# A nanobody against a Lactobacillus acetyltransferase

The site on this ribosomal-protein-alanine acetyltransferase, from an unclassified Lactobacillus, poses a problem of mixed chemistry. Aromatic and aliphatic side chains lie among charged groups and backbone that is open to hydrogen bonding. A binder has to cover the nonpolar surface without stranding polar groups away from water.

The direction of every change in binding comes from computation, as do the structures, and no experiment has confirmed either.

Target sequence: MWKKFKDWTSNNSGSESKFQSEQILINNQLFTLRSANESDIDRFLKMEKELYEGRTPWDAGAFTREIRRHQDALYLILENTNDLVAFIGLNWNHEESHITNFAVLTSYQEQGIGRWLLNYAIDYSRKLKAKKLTLEVSVENNIAIHLYHTVGFRDGNIKRFYYNFNNGDAMNMELDLERKEHEE

Starting nanobody (VHH): QVQLQESGGGLVQAGDSLRLSCAASGRTISNYVMGWFRQAPGKEREFVAASGSRTYYADSVKGRFTISRNNAKNTVYLQMNSLKPEDTAVYYCVARRIPKLMASRPYPGKLYWGQGTQVTVSS

This is the structural model for those sequences.
């Protein structure tokens, strides 16, 4: 598929993903870590449908917009031969890196995969020289919140609509990447 | 899909207690924020209580109502003490799926509603 268009776009591909895929061993299981492209969007939507009982909180347009942000966004896939196992999306500016979406397929949860991918994103954000890494998480997702605390995220603001049953409450969380001055 | 059936409503006198039950089927309630809304005649549905990672109550029922759940029976309860005529309403059980995503922008979830049970508090 991309080979046919590679010659046509080679003059324009200088700003495209520079992420090299790599083989990763987690919990004695072998995965491929790579950057996402637009051909992966249907697989992201399938995963969302499994996690949200047929709903897709991020639609195809939302994924497309983030994947096309070649200068200041990166979407990473962790996959094996059978499944798209996990993905994590980042965007950033000169001060902040932000996790925009982060999912682990249900059958692969609680095997260290989420922690591994989160630590990878933390290290990537430090290499970008971001001062902090931020995210939003459902206040109901105690497993995720606990994980974030174990790697040093602190609780931030909770939206006022948090008490409204209909609005799906979220907590902002923040990890200080300049940490040595602030850990004390 | 989760399906919800309320029971335990009825006619009581002011000051009485009443316990509502909400039996869930099709899904386990451990994956949901469970709650209660009520609708008095001529008024919009209003929030009463919710049971998720935290428990929440409307100001009008704090100290009088208690939400609880029994995951083994897949059932949610609303214990209503010191009932007032103002508590007269149809009470609806409601469920909202807890997201399994580790992080994402907040999106409102779909709400799943029961059929309702009438509570009438006479003076």

Residues are numbered sequentially along each chain, without an antibody numbering scheme. At the start, the binder's CDR3 loop runs through the site, and its residues 102 to 104 pair backbone to backbone with the target's F102 and E136. The binder's V33, F37, F47, A50, V94, R96 and L111 gather around the target's F165. Every substitution is in the binder, and each design is built on and compared with the working design, the best one so far.

## CDR2 and the middle of CDR3

Design 1 combines Y56G and P108L. In CDR2, Y56 rests against the target's Y162 and Y163, while P108 in CDR3 only grazes the target's R55, N166 and N167. The design scores below the starting nanobody. Its position on the target is too uncertain to read new contacts. Losing an aromatic ring could cost packing, and losing a proline could loosen the loop, but the effects cannot be separated.

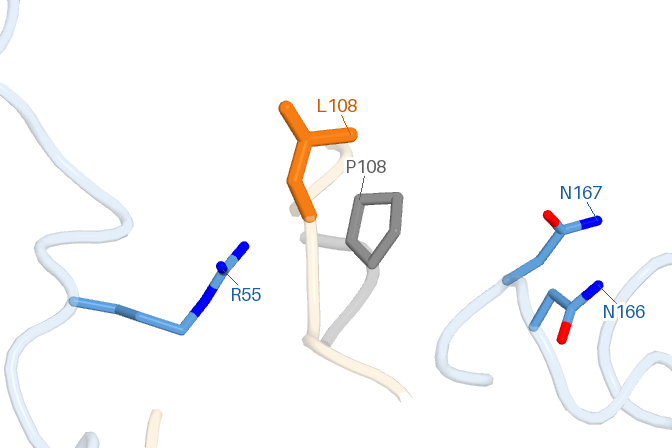
P108L laid onto the earlier pose near the target's R55, N166 and N167, with the old side chain gray, the new one orange and target residues blue. These views use one predicted model apiece and draw its polar contacts as dashes; the discussion ignores those that don't recur across predictions.

Design 2 introduces two acids into CDR3, P99D and R105E. P99 lies against the target's Y52 and S138, and R105 against its W58. Predicted binding is weaker, and no reliable pose emerges. One possibility is that carboxylates are poor replacements beside these aromatic rings, especially with the target's acidic E136 near position 105.

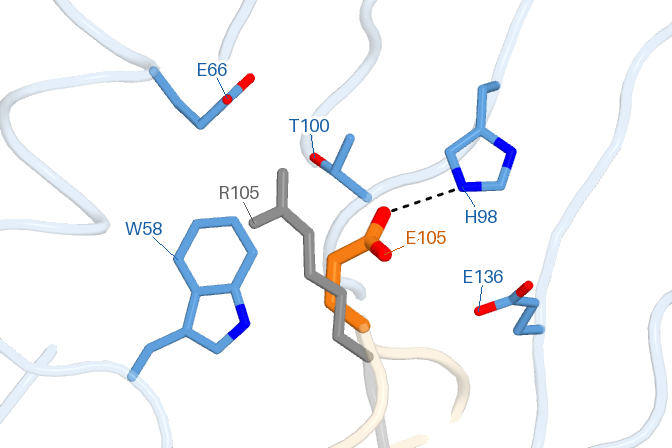
R105E with the target's W58, E66, H98, T100 and E136.

Design 3 makes a single substitution, L101V. The leucine touches the target's Y52 and A103, and its backbone hydrogen bonds to the target's N141. The result is a predicted gain, and this becomes the working design. Valine keeps the hydrogen bond and the Y52 contact, and meets the target's L51 in place of A103. A shorter, β-branched side chain may fit this nonpolar spot more easily.

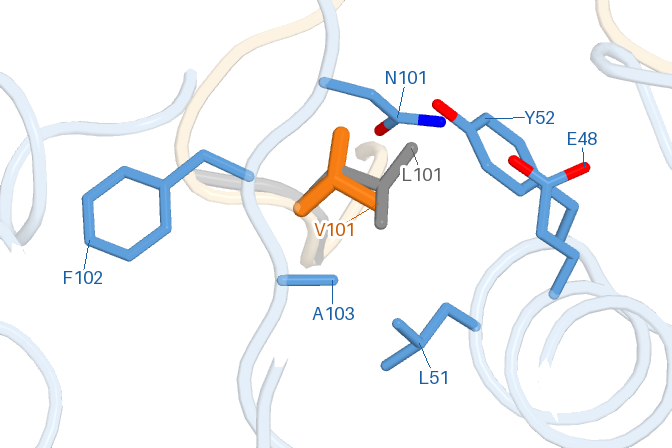
L101V among the target's L51, Y52, N101, F102 and A103.

## CDR2 beside the target's E140, with sites in CDR3

Design 4 pairs G52Y with K110R. G52 in CDR2 makes only glancing contact with the target's E140, and K110 lies along the target's R55. The design scores far below the working design and cannot be placed with confidence. Arginine preserves the charge at 110, whereas tyrosine adds a whole ring at 52, so crowding in CDR2 is a plausible but untested cause.

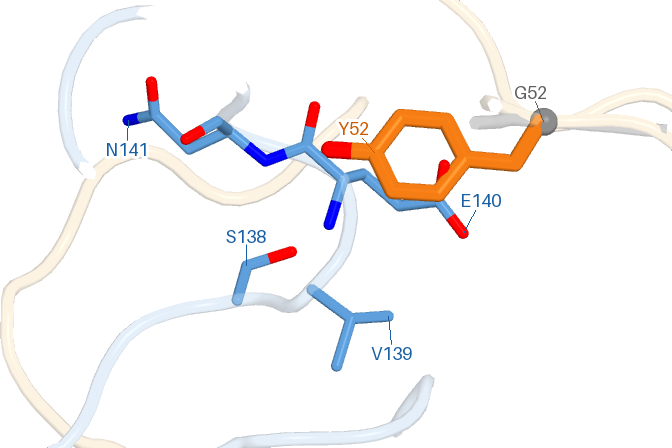
G52Y laid onto the earlier pose beside the target's S138, V139, E140 and N141.

Design 5 carries G52Q and A95K. G52 again just reaches the target's E140, and A95, at the base of CDR3, brushes its F165. A large predicted loss follows, with no dependable model of the complex. Both substitutions put long polar chains in place of very small residues, and either may lack room.

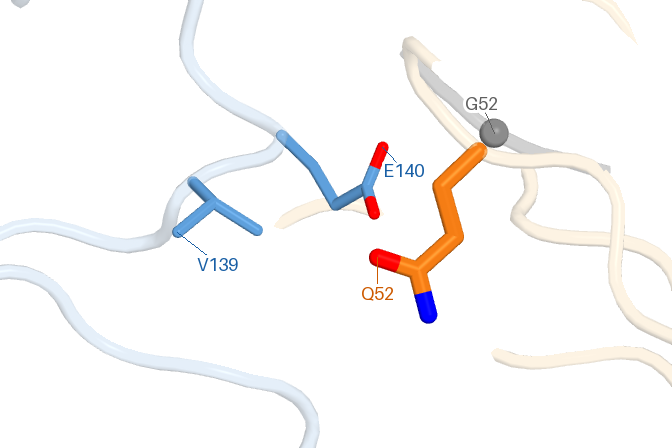
G52Q laid onto the earlier pose next to the target's V139 and E140.

Design 6 replaces two glycines, with G52S and G109L. G52 has its faint contact with the target's E140, and G109 shares a backbone hydrogen bond with the target's N166. Predicted binding is essentially unchanged, so the working design stays. Serine remains at the fringe of E140, while leucine keeps the backbone bond and reaches the target's Y52. The binder's R96 gains a salt bridge to E140, and its S53 loses a backbone hydrogen bond to that residue. These changes may cancel. Serine's acceptance fits the idea that position 52 has space only for something small.

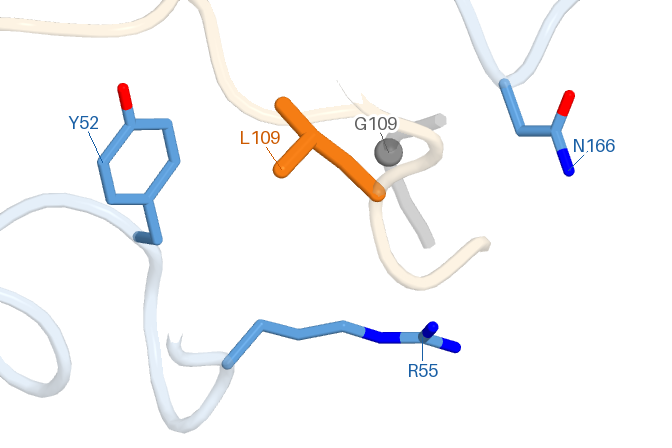
G109L with the target's Y52, R55 and N166.

## CDR3 along the target's aromatic and charged surface

Design 7 brings together R105N and L111E. R105 leans on the target's W58, and L111 on its F165 and N166. Predicted binding is much weaker, and the pose is unresolved. Asparagine gives up the reach and charge of arginine, while glutamate brings a charge to the cluster around F165. Either could be costly.

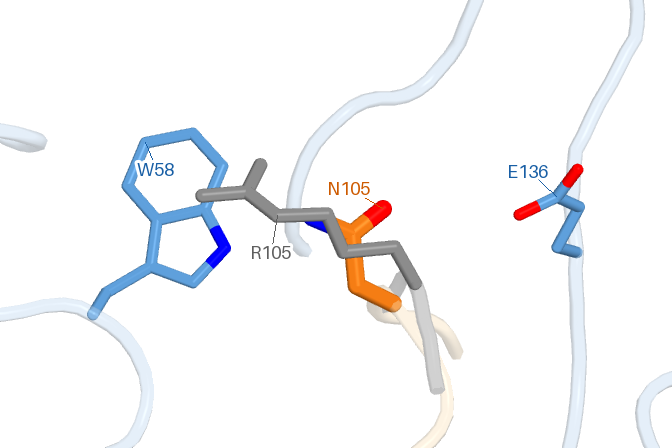
R105N near the target's W58 and E136.

Design 8 turns two lysines into prolines, K100P and K110P. In the working design, K100 skims the target's L51, Q109 and N141, and K110 lies against its R55. This design scores above the working design and replaces it. P100 settles against L51, and P110 keeps the R55 contact. The binder's F47 now meets the target's N164 and its M102 meets the target's G114. Contacts are lost from the binder's V101, M102 and A103 to the target's L51, A144 and L135, respectively. The prolines may stiffen the loop in a useful shape, and P110 removes a positive charge beside an arginine. Neither can be credited alone.

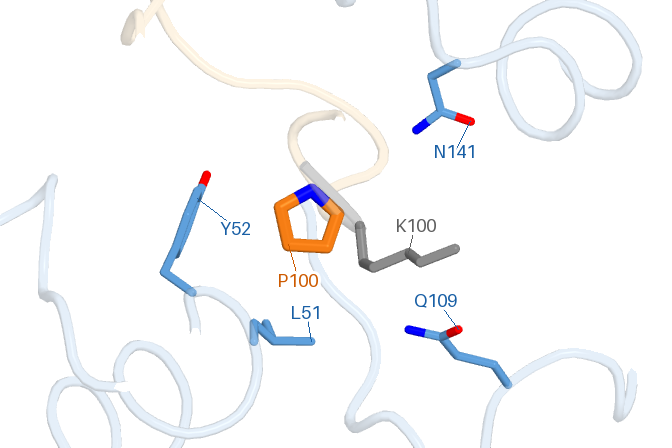
K100P with the target's L51, Y52, Q109 and N141.

Design 9 tests S53L in CDR2. The serine hydrogen bonds to the backbone of the target's V139 and engages its E140 through both side chain and backbone. The design scores about level with the working design and is not carried forward. Leucine keeps the backbone bond to E140, gives up the other hydrogen bonds and touches the target's N142. The new packing may offset the loss, or the serine's bonds may be worth little more than bonds to water.

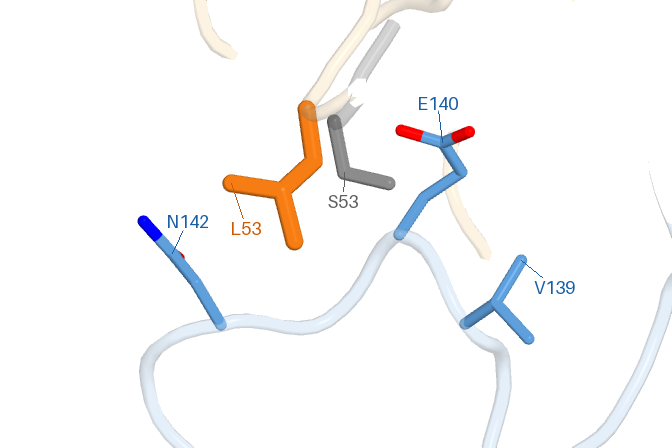
S53L beside the target's V139, E140 and N142.

Design 10 combines V33I and V101D. V33 in CDR1 touches the target's E140, F165 and N167. V101 contacts the target's Y52 and A103, with a backbone hydrogen bond to its N141. The pair gives a predicted loss. Isoleucine retains E140 and F165 but not N167. Aspartate keeps the backbone bond, stays against Y52 and hydrogen bonds to it, but loses A103. That extra bond may not repay the cost of taking a carboxylate out of water, though V33I could also contribute.

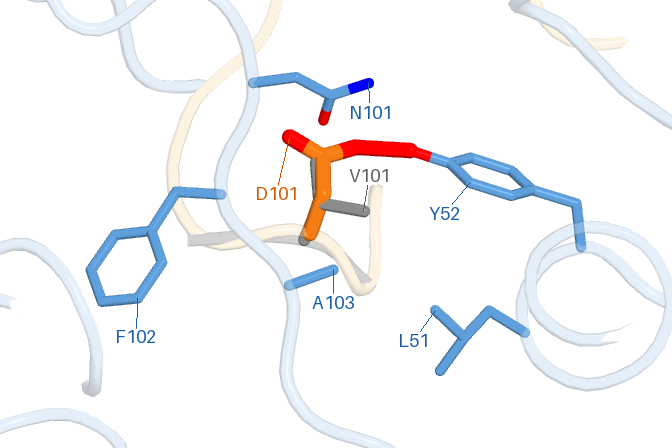
V101D among the target's L51, Y52, N101, F102 and A103.

## The backbone pairing and the F165 cluster

Design 11 makes A103E and L111Y. A103 pairs through its backbone with the target's F102, and L111 sits against the target's F165. The design falls far below the working design, leaving no trustworthy pose. A glutamate could be hard to accommodate where the backbones lie so close, and tyrosine could crowd the F165 cluster.

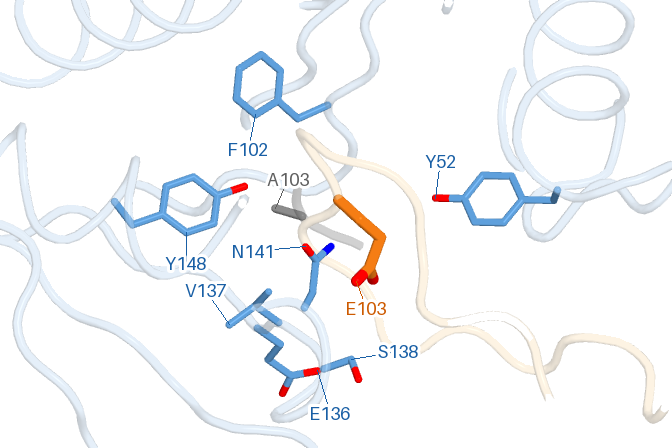
A103E with the target's Y52, F102, E136, N141 and Y148.

Design 12 contains R96E and P100S. R96 lies across the target's Y162, F165 and N167, with a backbone hydrogen bond to N167, and P100 rests on the target's L51. Predicted binding is weaker. Glutamate still touches F165 and N167 but loses Y162 and the hydrogen bond, and serine only grazes L51, Q109 and N141. The binder's V101 regains L51, while its M102 leaves the target's G114 and its L111 leaves F165. Looser packing at both sites probably matters, and the charge reversal may add to it.

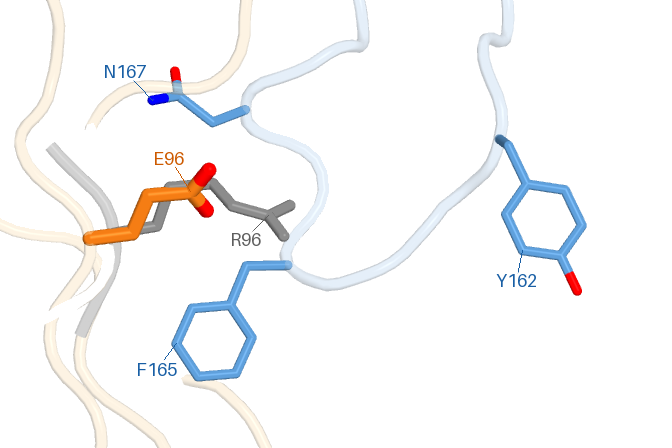
R96E against the target's Y162, F165 and N167.

Design 13 makes R105N alone. In the current working design, R105 has only light contact with the target's W58, T100 and E136. The predicted loss is large, and the binder has no well-defined placement. Such sparse contacts do not explain the result. Arginine may supply a useful positive charge near the target's acids or support the loop's shape, and either would fit the glutamate version in design 2. This substitution could also be enough to account for design 7.

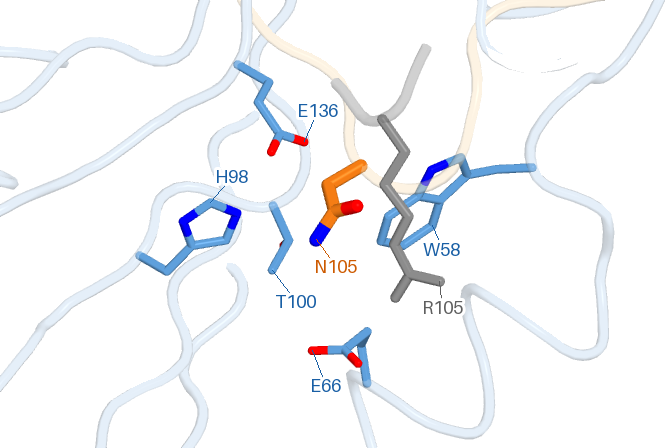
R105N with the target's W58, E66, H98, T100 and E136.

Design 14 is another single substitution, A103V, at the alanine whose backbone bonds to the target's F102. It scores below the working design. Valine touches the target's I99, N101 and F102, but the backbone hydrogen bond is gone. Nearby contacts shift: the binder's V101 moves from the target's A103 to L51, its M102 moves from G114 to A144, and its S104 reaches V137. The binder's F47 also loses the target's N164. The added bulk appears to disturb the pairing, a size limit that would fit A103E too.

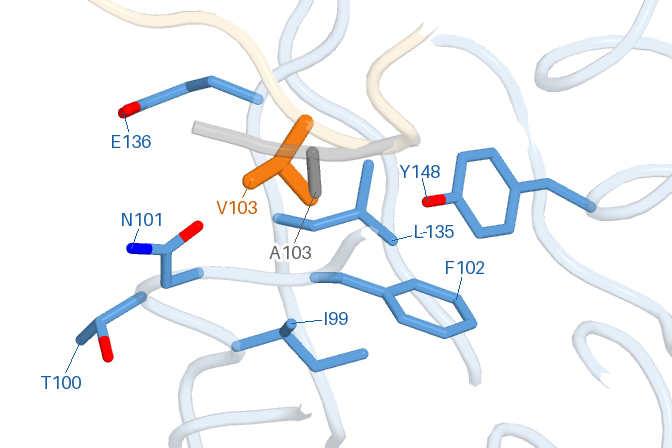
A103V among the target's I99, N101, F102, L135 and E136.

## CDR3 along the target's L51 to W58

Design 15 combines R97Y and Y107D. R97 forms a salt bridge with the target's E53, while Y107 hydrogen bonds to the target's R55 and lies against R55 and P57. Predicted binding is stronger, and both substitutions enter the working design. Y97 spreads over the target's L51, Y52 and E53 and hydrogen bonds to the L51 backbone. D107 forms a salt bridge with R55 and keeps P57. The binder's V101 regains L51 and its R105 bonds to the P57 backbone, although its F47 loses the target's N164. In effect, one salt bridge is exchanged for another and a ring covers more nonpolar surface. That may explain the gain, but the share of each substitution is unknown.

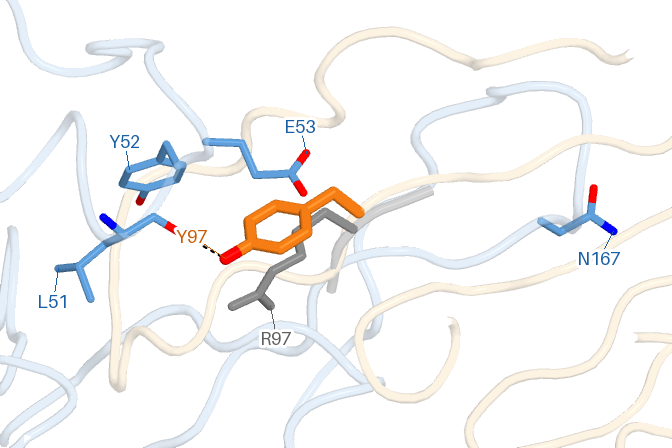
R97Y with the target's L51, Y52, E53 and N167.

Design 16 pairs A95V with P106M. A95 is at the edge of the target's F165, and P106 sits against its F161 and A170. The outcome is a large predicted loss. Valine has no stable target contact, and methionine lies against the target's P57 and W58 instead. The binder's R105 trades its bond to the P57 backbone for one to the T100 backbone. Farther away, the binder's R27 and Y56 gain contacts with the target's E53 and E140, while its A50 leaves F165 and its S53 loses the V139 bond. Such widespread changes suggest a shifted loop or pose, which either substitution could cause.

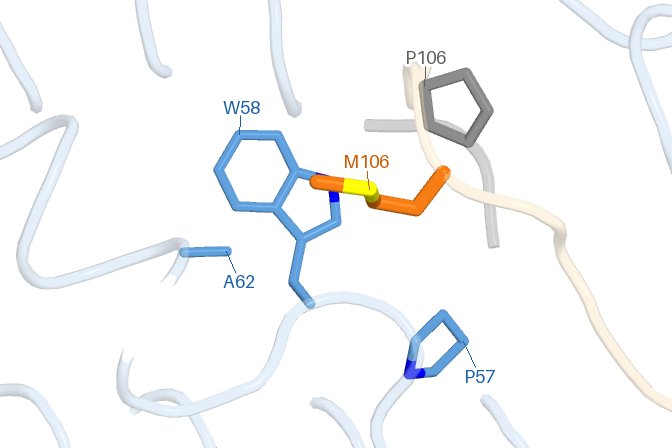
P106M near the target's P57, W58 and A62, with the old binder laid onto the new pose.

Design 17 replaces two prolines, with P99D and P110F. P99 rests on the target's Y52 and P110 on its R55. The design scores far below the working design. Aspartate still touches Y52, hydrogen bonds to it and adds a backbone bond to the target's N141, while phenylalanine keeps R55. The binder's P100 gains Y52 but loses its backbone bond to the target's Q109. The binder's Y97 loses Y52, and its V101 loses L51. A more flexible loop or a poorly solvated charge could outweigh the new bonds. P99D has now appeared in two predicted losses, though never alone.

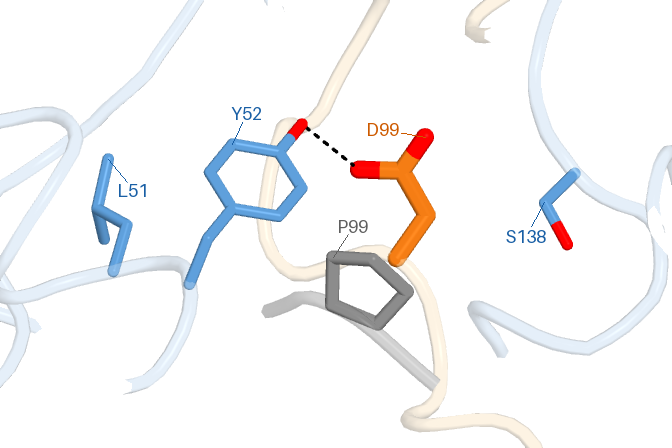
P99D beside the target's L51, Y52 and S138.

## What this target wants from a binder

The best design overall is design 15, carrying R97Y, K100P, L101V, Y107D and K110P. It scores far above the starting nanobody, and its modelled interface is moderately confident.

Final nanobody: QVQLQESGGGLVQAGDSLRLSCAASGRTISNYVMGWFRQAPGKEREFVAASGSRTYYADSVKGRFTISRNNAKNTVYLQMNSLKPEDTAVYYCVARYIPPVMASRPDPGPLYWGQGTQVTVSS

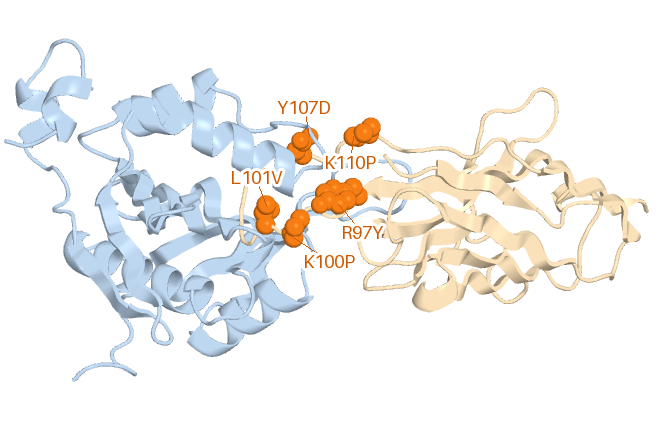
The whole final complex, with the target pale blue, the binder pale orange and side chains that differ from the start as orange spheres.

The predictions favor a CDR3 that covers the target's L51 and Y52 with a tyrosine at binder position 97 and compact nonpolar residues at 99 to 101. They favor keeping the backbone pairing of binder residues 102 to 104, with a small alanine at 103, and keeping arginine at 105. The evidence for V101, A103 and R105 is the clearest because it comes from single substitutions.

Support for the rest comes from paired substitutions and modelled contacts. It points to prolines at binder positions 99, 100, 106 and 110, an acid at 107 facing the target's R55, and an intact cluster around the target's F165 that includes the binder's R96 and L111. Binder positions 53 and 109 appear to tolerate leucine without a predicted benefit.

The predictions argue against bulk at binder positions 52, 95 and 103, and against acids at 96, 99, 101, 103, 105 and 111, although each of those acids is tested only alongside another substitution. Above all, they favor preserving the loop's shape and backbone pairing over adding a hydrogen bond or contact at their expense.